Student: The target is a predicted URI-domain endonuclease from Pseudomonadota: MPAPTQCTAPWFVYILRCADGTLYTGITTDLPRRLIEHNETPRGARYTRPRRPVRLVYAEGHQDRAEASRREYALKALSRSAKEALIQQNSSSSDW

The starting binder is a nanobody: EVQLVESGGGVVQPGGSLRLSCAASGFTDSFNTMYWYRQAAGIERELIASIFNDGGTDYADSVKGRFTISRDNSENTMYLQMNSLRAEDTGLYYCVKPIFRIGTRVSIKKVWGQGTLVTVSS

The predicted pose of the binder on its target:
């Protein structure tokens, strides 16, 4: 699997922290596009739209959609404490 | 250091057209996704047009059908063609570029240009 810091990868798996403190996991080919959709447009996810603002707390790159999807599933299955540990090891940020 | 320079603003009558430009330089990531925002006096900045990594576009309802965003990657320049301008389009127009900080961790921030003024008045 590609390292989490590869910004030039075709696919990203990411975690957002919502305004209510909950976490949202997704995949995308364009992190900036997806972040602006979550926070500023009607195209955000049903989960995050009422929980704005959301901020990026984790991201990792992948070579194709299948890899990203498998990783997304694995991340969603983690306990909250395991997700928090992962987030602490890979500090990510945005100013959206 | 990333720099964004907008140009093309001016005074125009209702129904008129303007073409804004945004020249980008100094970035180290893939140059693909860029945005136009605008801000009228006393109002929060509004995202009005986006062009994405794959060339896809998106528009705010307030400008859809009247404004067209485009990009020339060979010149690192984004454009906003504004047609059928209305008084409510008056404001300061900003180009915005997301920037990745590449390392062992990922950071994304928006870099803003200084803006170009568009005034639509009789």
């Amino acid at each position: 699997m590609p390292a989490p810091t590869q910004c030039t990868a075709p696919w990203f798996v990411y975690i957002l922290r919502c305004a209510d403190g909950t976490l949202y996991t997704g995949i995308t080919t364009d992190l900036p596009r997806r972040l602006i959709e979550h926070n500023e447009t009607p195209r955000g996810a049903r989960y995050t739209r009422p929980r704005r603002p959301v901020r990026l707390v984790y991201a990792e790159g992948h070579q194709d959609r299948a890899e990203a999807s498998r990783r997304e599933y694995a991340l969603k299955a983690l306990s909250r404490s395991a997700k928090e540990a992962l987030i602490q090891q890979n500090s990510s940020s945005s100013d959206w | 250091e990333v720099q964004l320079v907008e140009s093309g603003g001016g005074v125009v009558q209702p129904g008129g057209s303007l073409r804004l430009s945004c020249a980008a330089s100094g970035f180290t990531d893939s140059f693909n996704t860029m945005y136009w925002y605008r801000q009228a006096a006393g109002i929060e900045r509004e995202l009005i047009a986006s062009i994405f990594n794959d060339g896809g576009t998106d528009y705010a309802d307030s400008v859809k059908g009247r404004f067209t965003i485009s990009r020339d990657n060979s010149e690192n320049t984004m454009y906003l063609q504004m047609n059928s301008l209305r008084a409510e389009d008056t404001g300061l127009y900003y180009c915005v570029k997301p920037i990745f900080r590449i390392g062992t961790r990922v950071s994304i921030k928006k870099v803003w240009g200084q803006g170009t003024l568009v005034t639509v008045s009789s």

Where do they meet?

Tutor: With each chain numbered sequentially, the site centres on the target's helix from Leu31 to Glu40, along with nearby strands and both terminal loops. The binder's CDR3 covers a hydrophobic patch that includes target Pro32 and Trp96, while binder Tyr37 and Lys110 engage target Glu40. All structures and binding outcomes here come from computation, not measurement. Each mutant is compared with the reference, the best design so far.

Student: What about p.Asp58Glu, p.Ser107Lys and p.Lys109Asn?

Tutor: Asp58 forms a salt bridge with target Arg43, while Ser107 and Lys109 graze the target's C-terminal tail. The mutant ranks worse. Its placement is uncertain, so contacts cannot say why.

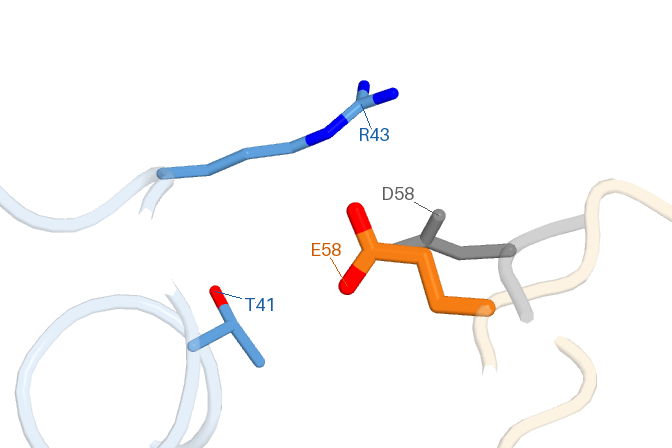
Binder p.Asp58Glu is shown with the old side chain gray, the new one orange, and target Thr41 and Arg43 blue. Here and below, any dashes link polar atoms that lie close in one sampled model; the description keeps to bonds found in a majority of the models.

Student: And p.Tyr35Asp, p.Asp58Ile and p.Gly103Lys?

Tutor: Tyr35 hydrogen-bonds to the target's Pro32 backbone and touches its Ile36 and Trp96. Asp58 pairs with target Arg43, and Gly103 has no steady partner. Computed binding goes down. No reliable pose emerges, but giving up an aromatic ring and a salt bridge plausibly hurts.

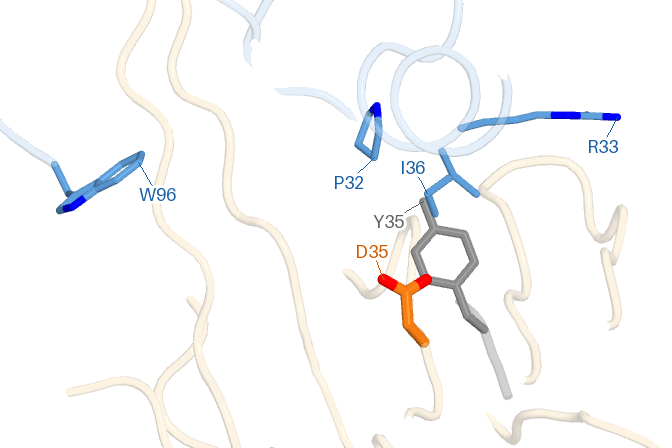
Binder p.Tyr35Asp appears with target Pro32, Arg33, Ile36 and Trp96.

Student: How do p.Thr33Arg and p.Ile108Leu fare?

Tutor: Thr33 brushes target Asp30 and Pro32, while Ile108 nestles among target Leu31, Pro32, Leu35 and Trp96. The pair is predicted to diminish binding. The geometry is unresolved, so either arginine's bulk or leucine's different branching could be responsible.

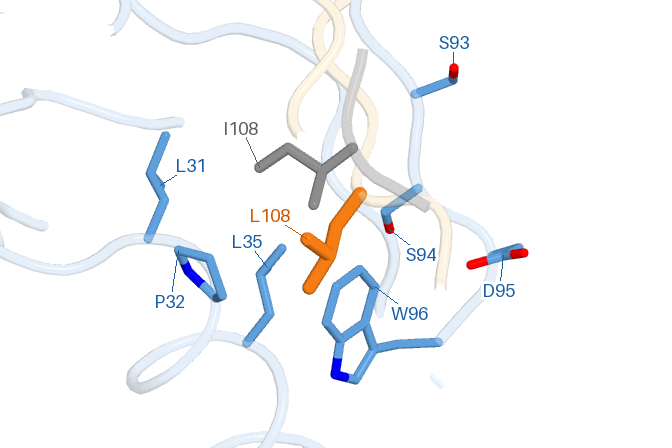
Binder p.Ile108Leu is laid onto the reference pose beside target Leu31, Pro32, Leu35 and Trp96.

Student: What does p.Lys109Tyr do?

Tutor: Lys109 only skims target Asp95 and Trp96. The replacement is predicted to be harmless, without improving the rank. Tyrosine hydrogen-bonds to target Ser93, perhaps offset by binder Phe100 and Arg105 losing contact with target Cys7 and Gln89, respectively.

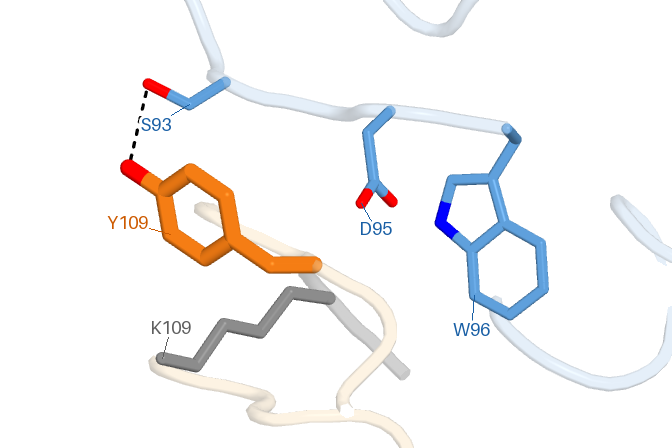
Binder p.Lys109Tyr appears with target Ser93, Asp95 and Trp96.

Student: And p.Arg105Leu?

Tutor: Arg105 hydrogen-bonds to the target's Gln89 backbone and rests against its Asn90 and Ser91. This ranks about the same, so the start remains the reference. Of those partners, leucine keeps only Ser91, and CDR3 loses some packing against target Cys7. Arginine's hydrogen bond seems dispensable.

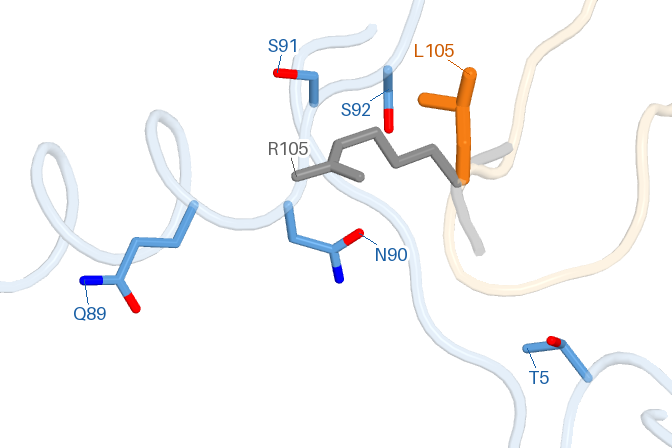
Binder p.Arg105Leu appears with target Gln89, Asn90 and Ser91.

Student: What happens with p.Phe100Arg?

Tutor: Phe100, in CDR3, lies against target Cys7 and Leu31. The mutant is predicted to bind better and becomes the reference. Arg100 touches target Pro32 instead. Binder Arg105 gains a hydrogen bond to the target's Ser91 backbone and binder Lys109 meets target Asp95, while binder Tyr35 and Leu47 lose contacts. The benefit may reflect a resettled interface more than the charge itself.

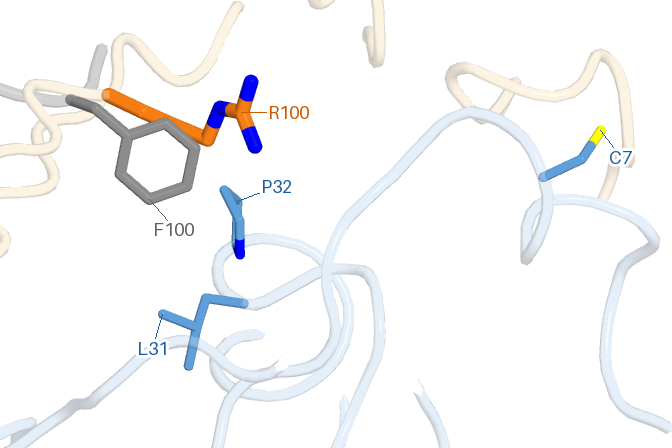
Binder p.Phe100Arg appears with target Cys7, Leu31 and Pro32.

Student: What about p.Ile99Pro with p.Val106Ile?

Tutor: Ile99 has no steady partner, while Val106 touches target Ala59 and uses its backbone to hydrogen-bond with target Ser92 and Ser93. The mutant ranks far worse and cannot be placed reliably. Proline might distort CDR3, but its effect is not isolated.

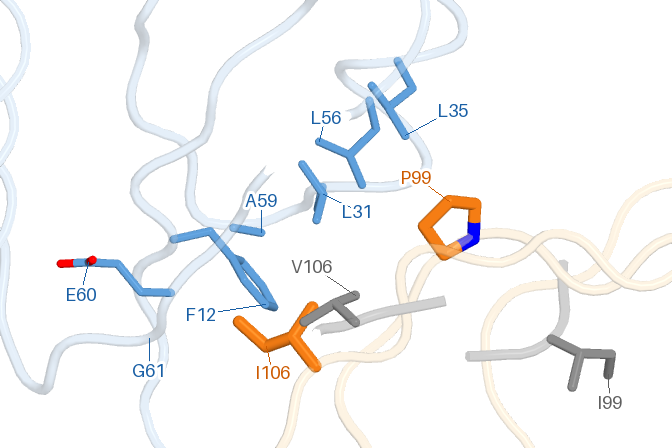
Binder p.Val106Ile and p.Ile99Pro appear with target Phe12, Leu31, Leu56 and Ala59.

Student: And p.Ile102Arg?

Tutor: In this reference, Ile102 leans on target Phe12. Computed binding goes down. Arg102 finds no lasting partner, and binder Arg100 loses target Pro32, suggesting that nonpolar contact is surrendered without compensation in this background.

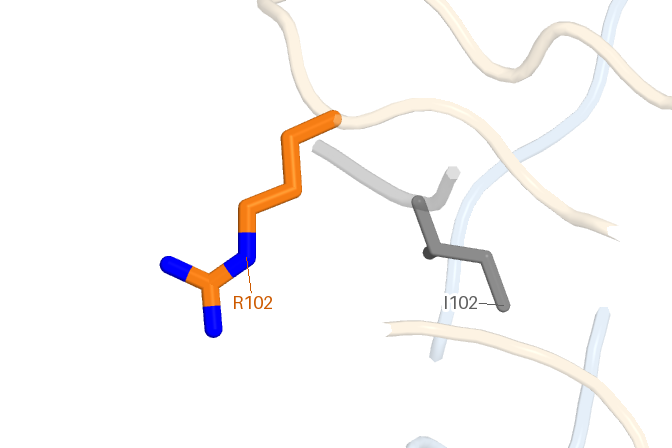
Binder p.Ile102Arg is shown with the old binder laid onto the new pose and no target residue near enough to draw.

Student: How does p.Phe52Tyr fare?

Tutor: Phe52, in CDR2, lies against target Arg33. The added hydroxyl is predicted to be harmful. The ring keeps its partner, but binder Asp58 now sits near target Glu37, and binder Arg105 loses packing against target Ser91. Repulsion between the acids may contribute.

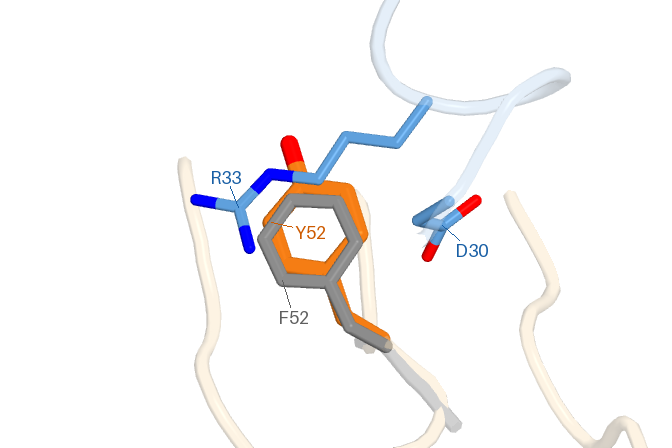
Binder p.Phe52Tyr appears with target Asp30 and Arg33.

Student: What about p.Arg100Leu with p.Ile102Val?

Tutor: Arg100 touches target Pro32, and Ile102 touches target Phe12. Computed binding goes up, and both replacements enter the reference. Leu100 reaches both target residues, Val102 keeps Phe12, and binder Ile108 adds target Ser94. Leucine probably suits these nonpolar rings, though neither replacement can claim the gain alone.

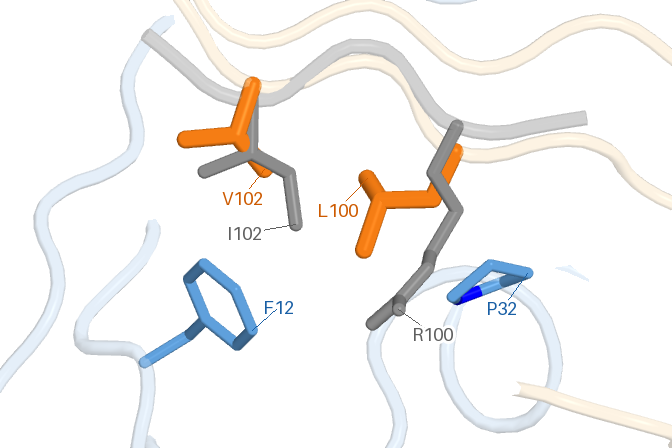
Binder p.Arg100Leu and p.Ile102Val appear with target Phe12 and Pro32.

Student: And p.Asp54Leu?

Tutor: Asp54, in CDR2, has no consistent target contact. The mutant is predicted to bind far worse. Leucine finds no partner either, while binder Arg105 and Ile108 lose target Ser91 and Ser94, respectively. These small changes do not explain so large a drop.

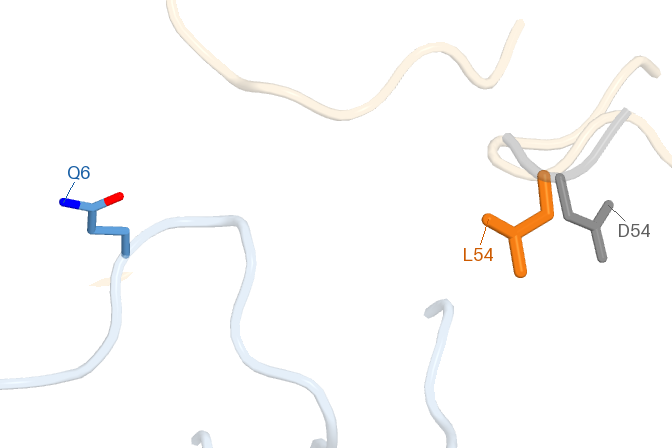
Binder p.Asp54Leu appears with target Gln6.

Student: What do p.Phe52Trp, p.Ile108Ser and p.Lys110Tyr do?

Tutor: Phe52 meets target Arg33, Ile108 fills the hydrophobic patch, and Lys110 pairs with target Glu40 while touching its Ile36 and Trp96. Computed binding goes down sharply, leaving no trustworthy pose. Serine would cover the patch poorly, and tyrosine cannot form the salt bridge, so either may contribute.

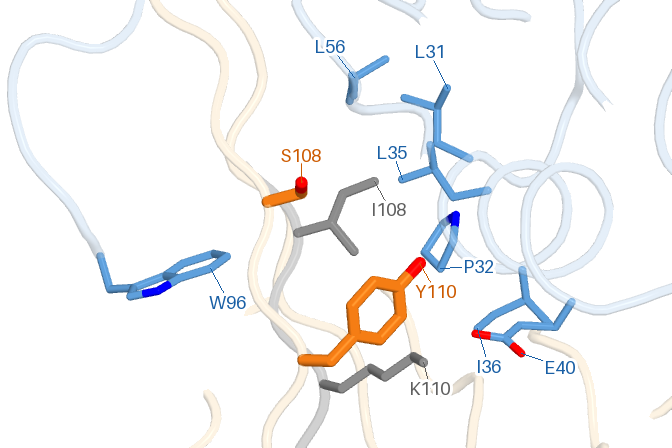
Binder p.Ile108Ser and p.Lys110Tyr appear with target Leu31, Pro32, Glu40 and Trp96.

Student: How about p.Asp58Tyr, p.Val102Arg and p.Ile108Val?

Tutor: Asp58 pairs with target Arg43, Val102 touches target Phe12, and Ile108 covers the patch while making backbone hydrogen bonds to target Ser93 and Asp95. The combination is predicted to boost binding and becomes the reference. Tyr58 lies along target Thr41, Pro42 and Arg43. Arg102 keeps Phe12 and hydrogen-bonds to the target backbone at Gln6, Cys7 and Ala9. Val108 still covers the patch, without those backbone bonds. Binder Asp54 gains a salt bridge to target Arg33, and the backbone of binder Thr57 bonds to target Arg43.

Arginine is well suited to backbone carbonyls, yet alone at 102 it ranks worse in the earlier background. Its value probably depends on the surrounding residues, and the credit here belongs to the set.

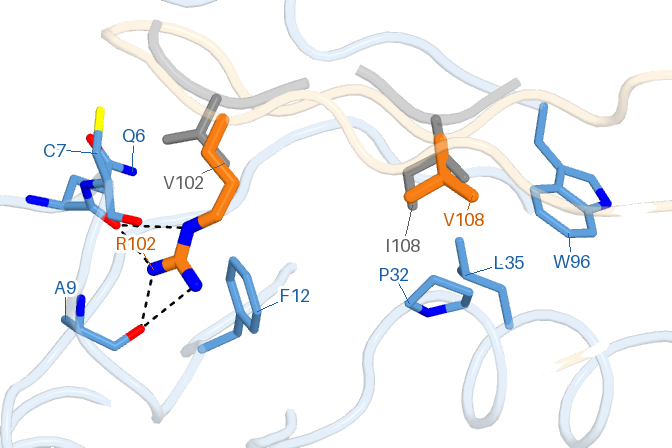
Binder p.Ile108Val and p.Val102Arg appear with target Gln6, Cys7, Ala9, Phe12, Pro32 and Trp96.

Student: And p.Arg102Met, p.Val106Gln and p.Lys110Thr?

Tutor: Arg102 holds the target's N-terminal loop, Val106 touches target Phe12 and Ala59, and Lys110 pairs with target Glu40. This ranks far worse. The new contacts are uncertain, but methionine cannot supply arginine's hydrogen bonds, nor threonine lysine's charge, which may explain the loss.

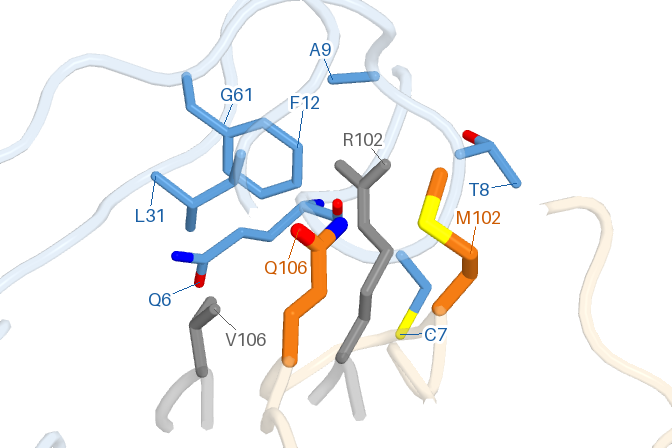
Binder p.Val106Gln and p.Arg102Met are laid onto the reference pose near target Gln6, Cys7, Ala9 and Phe12.

Student: What happens with p.Tyr58Ser, p.Pro98Val and p.Val106Ile?

Tutor: Tyr58 lines target Thr41 through Arg43, Pro98 touches target Pro32, and Val106 meets target Phe12 and Ala59. The mutant is predicted to bind worse. Val98 adds target Ile36 and Trp96, and Ile106 also gains contacts, but Ser58 has no steady partner, and binder Asp54 and Thr57 lose their bonds. The losses in CDR2 seem to outweigh the gains in CDR3.

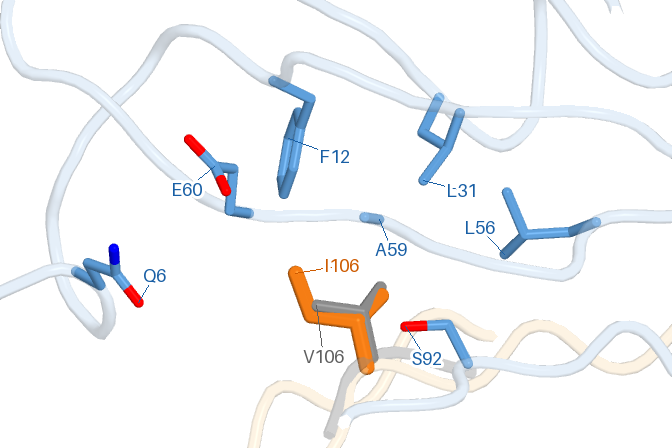
Binder p.Val106Ile appears with target Phe12, Ala59, Glu60 and Ser92.

Student: What about p.Phe52Gly, p.Ile99Ala and p.Val106Gly?

Tutor: Phe52 rests on target Arg33 and Ile36, Val106 rests on target Phe12 and Ala59, and Ile99 lacks a regular partner. Together the replacements are predicted to be very harmful. No dependable pose results; trimming these side chains probably removes packing and loosens the loops.

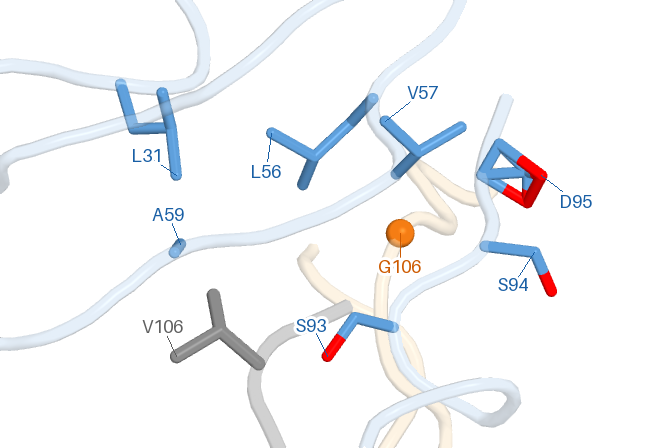
Binder p.Val106Gly is laid onto the reference pose near target Leu31, Leu56 and Ala59.

Student: And p.Thr33Lys with p.Arg102Tyr?

Tutor: Thr33 grazes target Asp30, while Arg102 bonds to the target's N-terminal backbone. The pair ranks far worse, with its placement unresolved. Tyrosine probably cannot reproduce arginine's bonding, although the lysine may also be at fault.

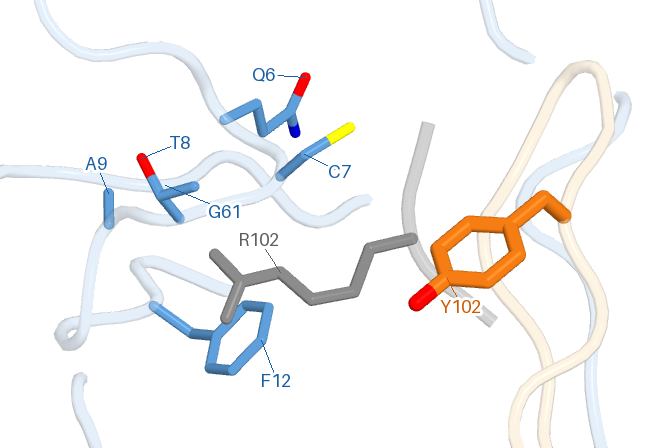
Binder p.Arg102Tyr is laid onto the reference pose near target Gln6, Cys7, Ala9 and Phe12.

Student: How do p.Val106Ser, p.Val108Asp and p.Lys110Met fare?

Tutor: Both valines cover nonpolar target surface, and Lys110 pairs with target Glu40. Computed binding goes down steeply. Without a credible pose, one can only infer that a charge in the hydrophobic patch, reduced packing and a missing salt bridge are costly.

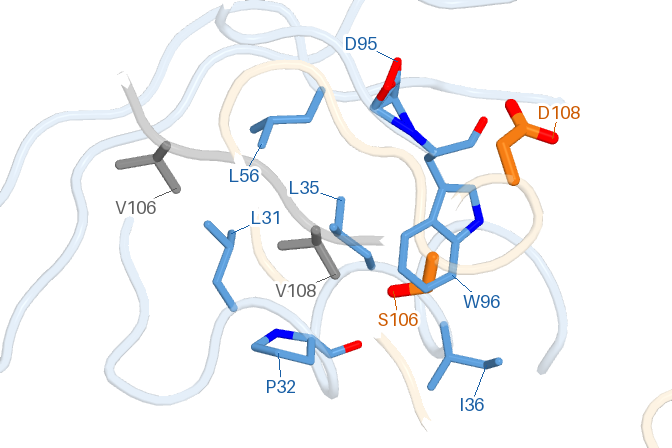
Binder p.Val108Asp and p.Val106Ser are laid onto the reference pose near target Leu31, Pro32, Leu35 and Trp96.

Student: What about p.Leu100Phe with p.Lys109His?

Tutor: Leu100 touches target Phe12 and Pro32, while Lys109 hardly reaches target Asp95. Computed binding is about unchanged, and the reference stays. Phe100 adds target Leu31 and His109 hydrogen-bonds to target Asp95, but binder Val108 loses target Leu31 and Trp96. The gains and losses may cancel.

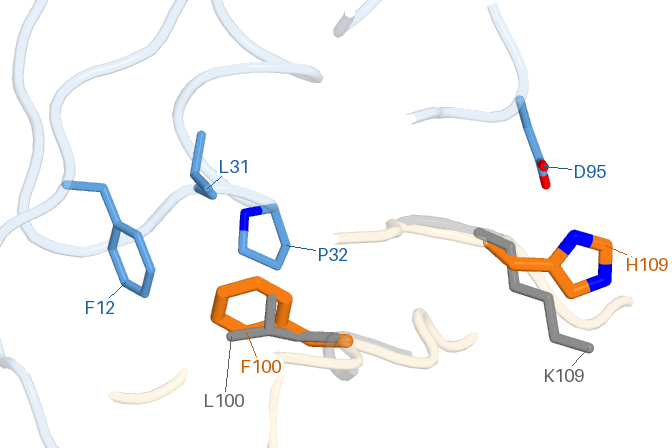
Binder p.Leu100Phe and p.Lys109His appear with target Phe12, Leu31, Pro32 and Asp95.

Student: Which design ranks best overall?

Tutor: The one that differs from the start by p.Asp58Tyr, p.Phe100Leu, p.Ile102Arg and p.Ile108Val: EVQLVESGGGVVQPGGSLRLSCAASGFTDSFNTMYWYRQAAGIERELIASIFNDGGTYYADSVKGRFTISRDNSENTMYLQMNSLRAEDTGLYYCVKPILRRGTRVSVKKVWGQGTLVTVSS

It ranks far better than the start, with moderate confidence in its predicted interface.

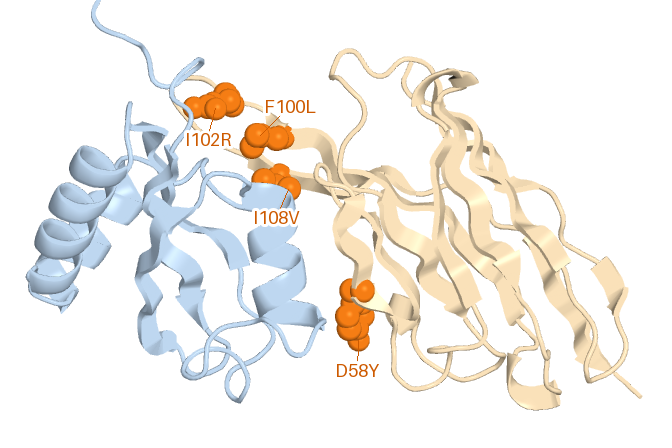
The final complex has the target pale blue, the binder pale orange, and side chains that differ from the start as orange spheres.

Student: So what does this target want from a binder?

Tutor: The predictions favor nonpolar CDR3 side chains: valine at 108 against target Leu31, Pro32, Leu35 and Trp96, valine at 106 against target Phe12 and Ala59, and leucine at 100, where phenylalanine also seems tolerated in the final background. Around them, they favor binder Tyr37 and Lys110 at target Glu40 and, given suitable neighbours, Arg102 along the target's N-terminal backbone. In CDR2, they favor Phe52 and Asp54 at target Arg33, and Tyr58 along target Thr41 through Arg43.

Binder positions 105 and 109 look tolerant. The predictions disfavor tyrosine at 52 and especially leucine at 54. From combined replacements only, they also argue against polar residues at 106 or 108, glycine at packing positions, and removing the charge at 110.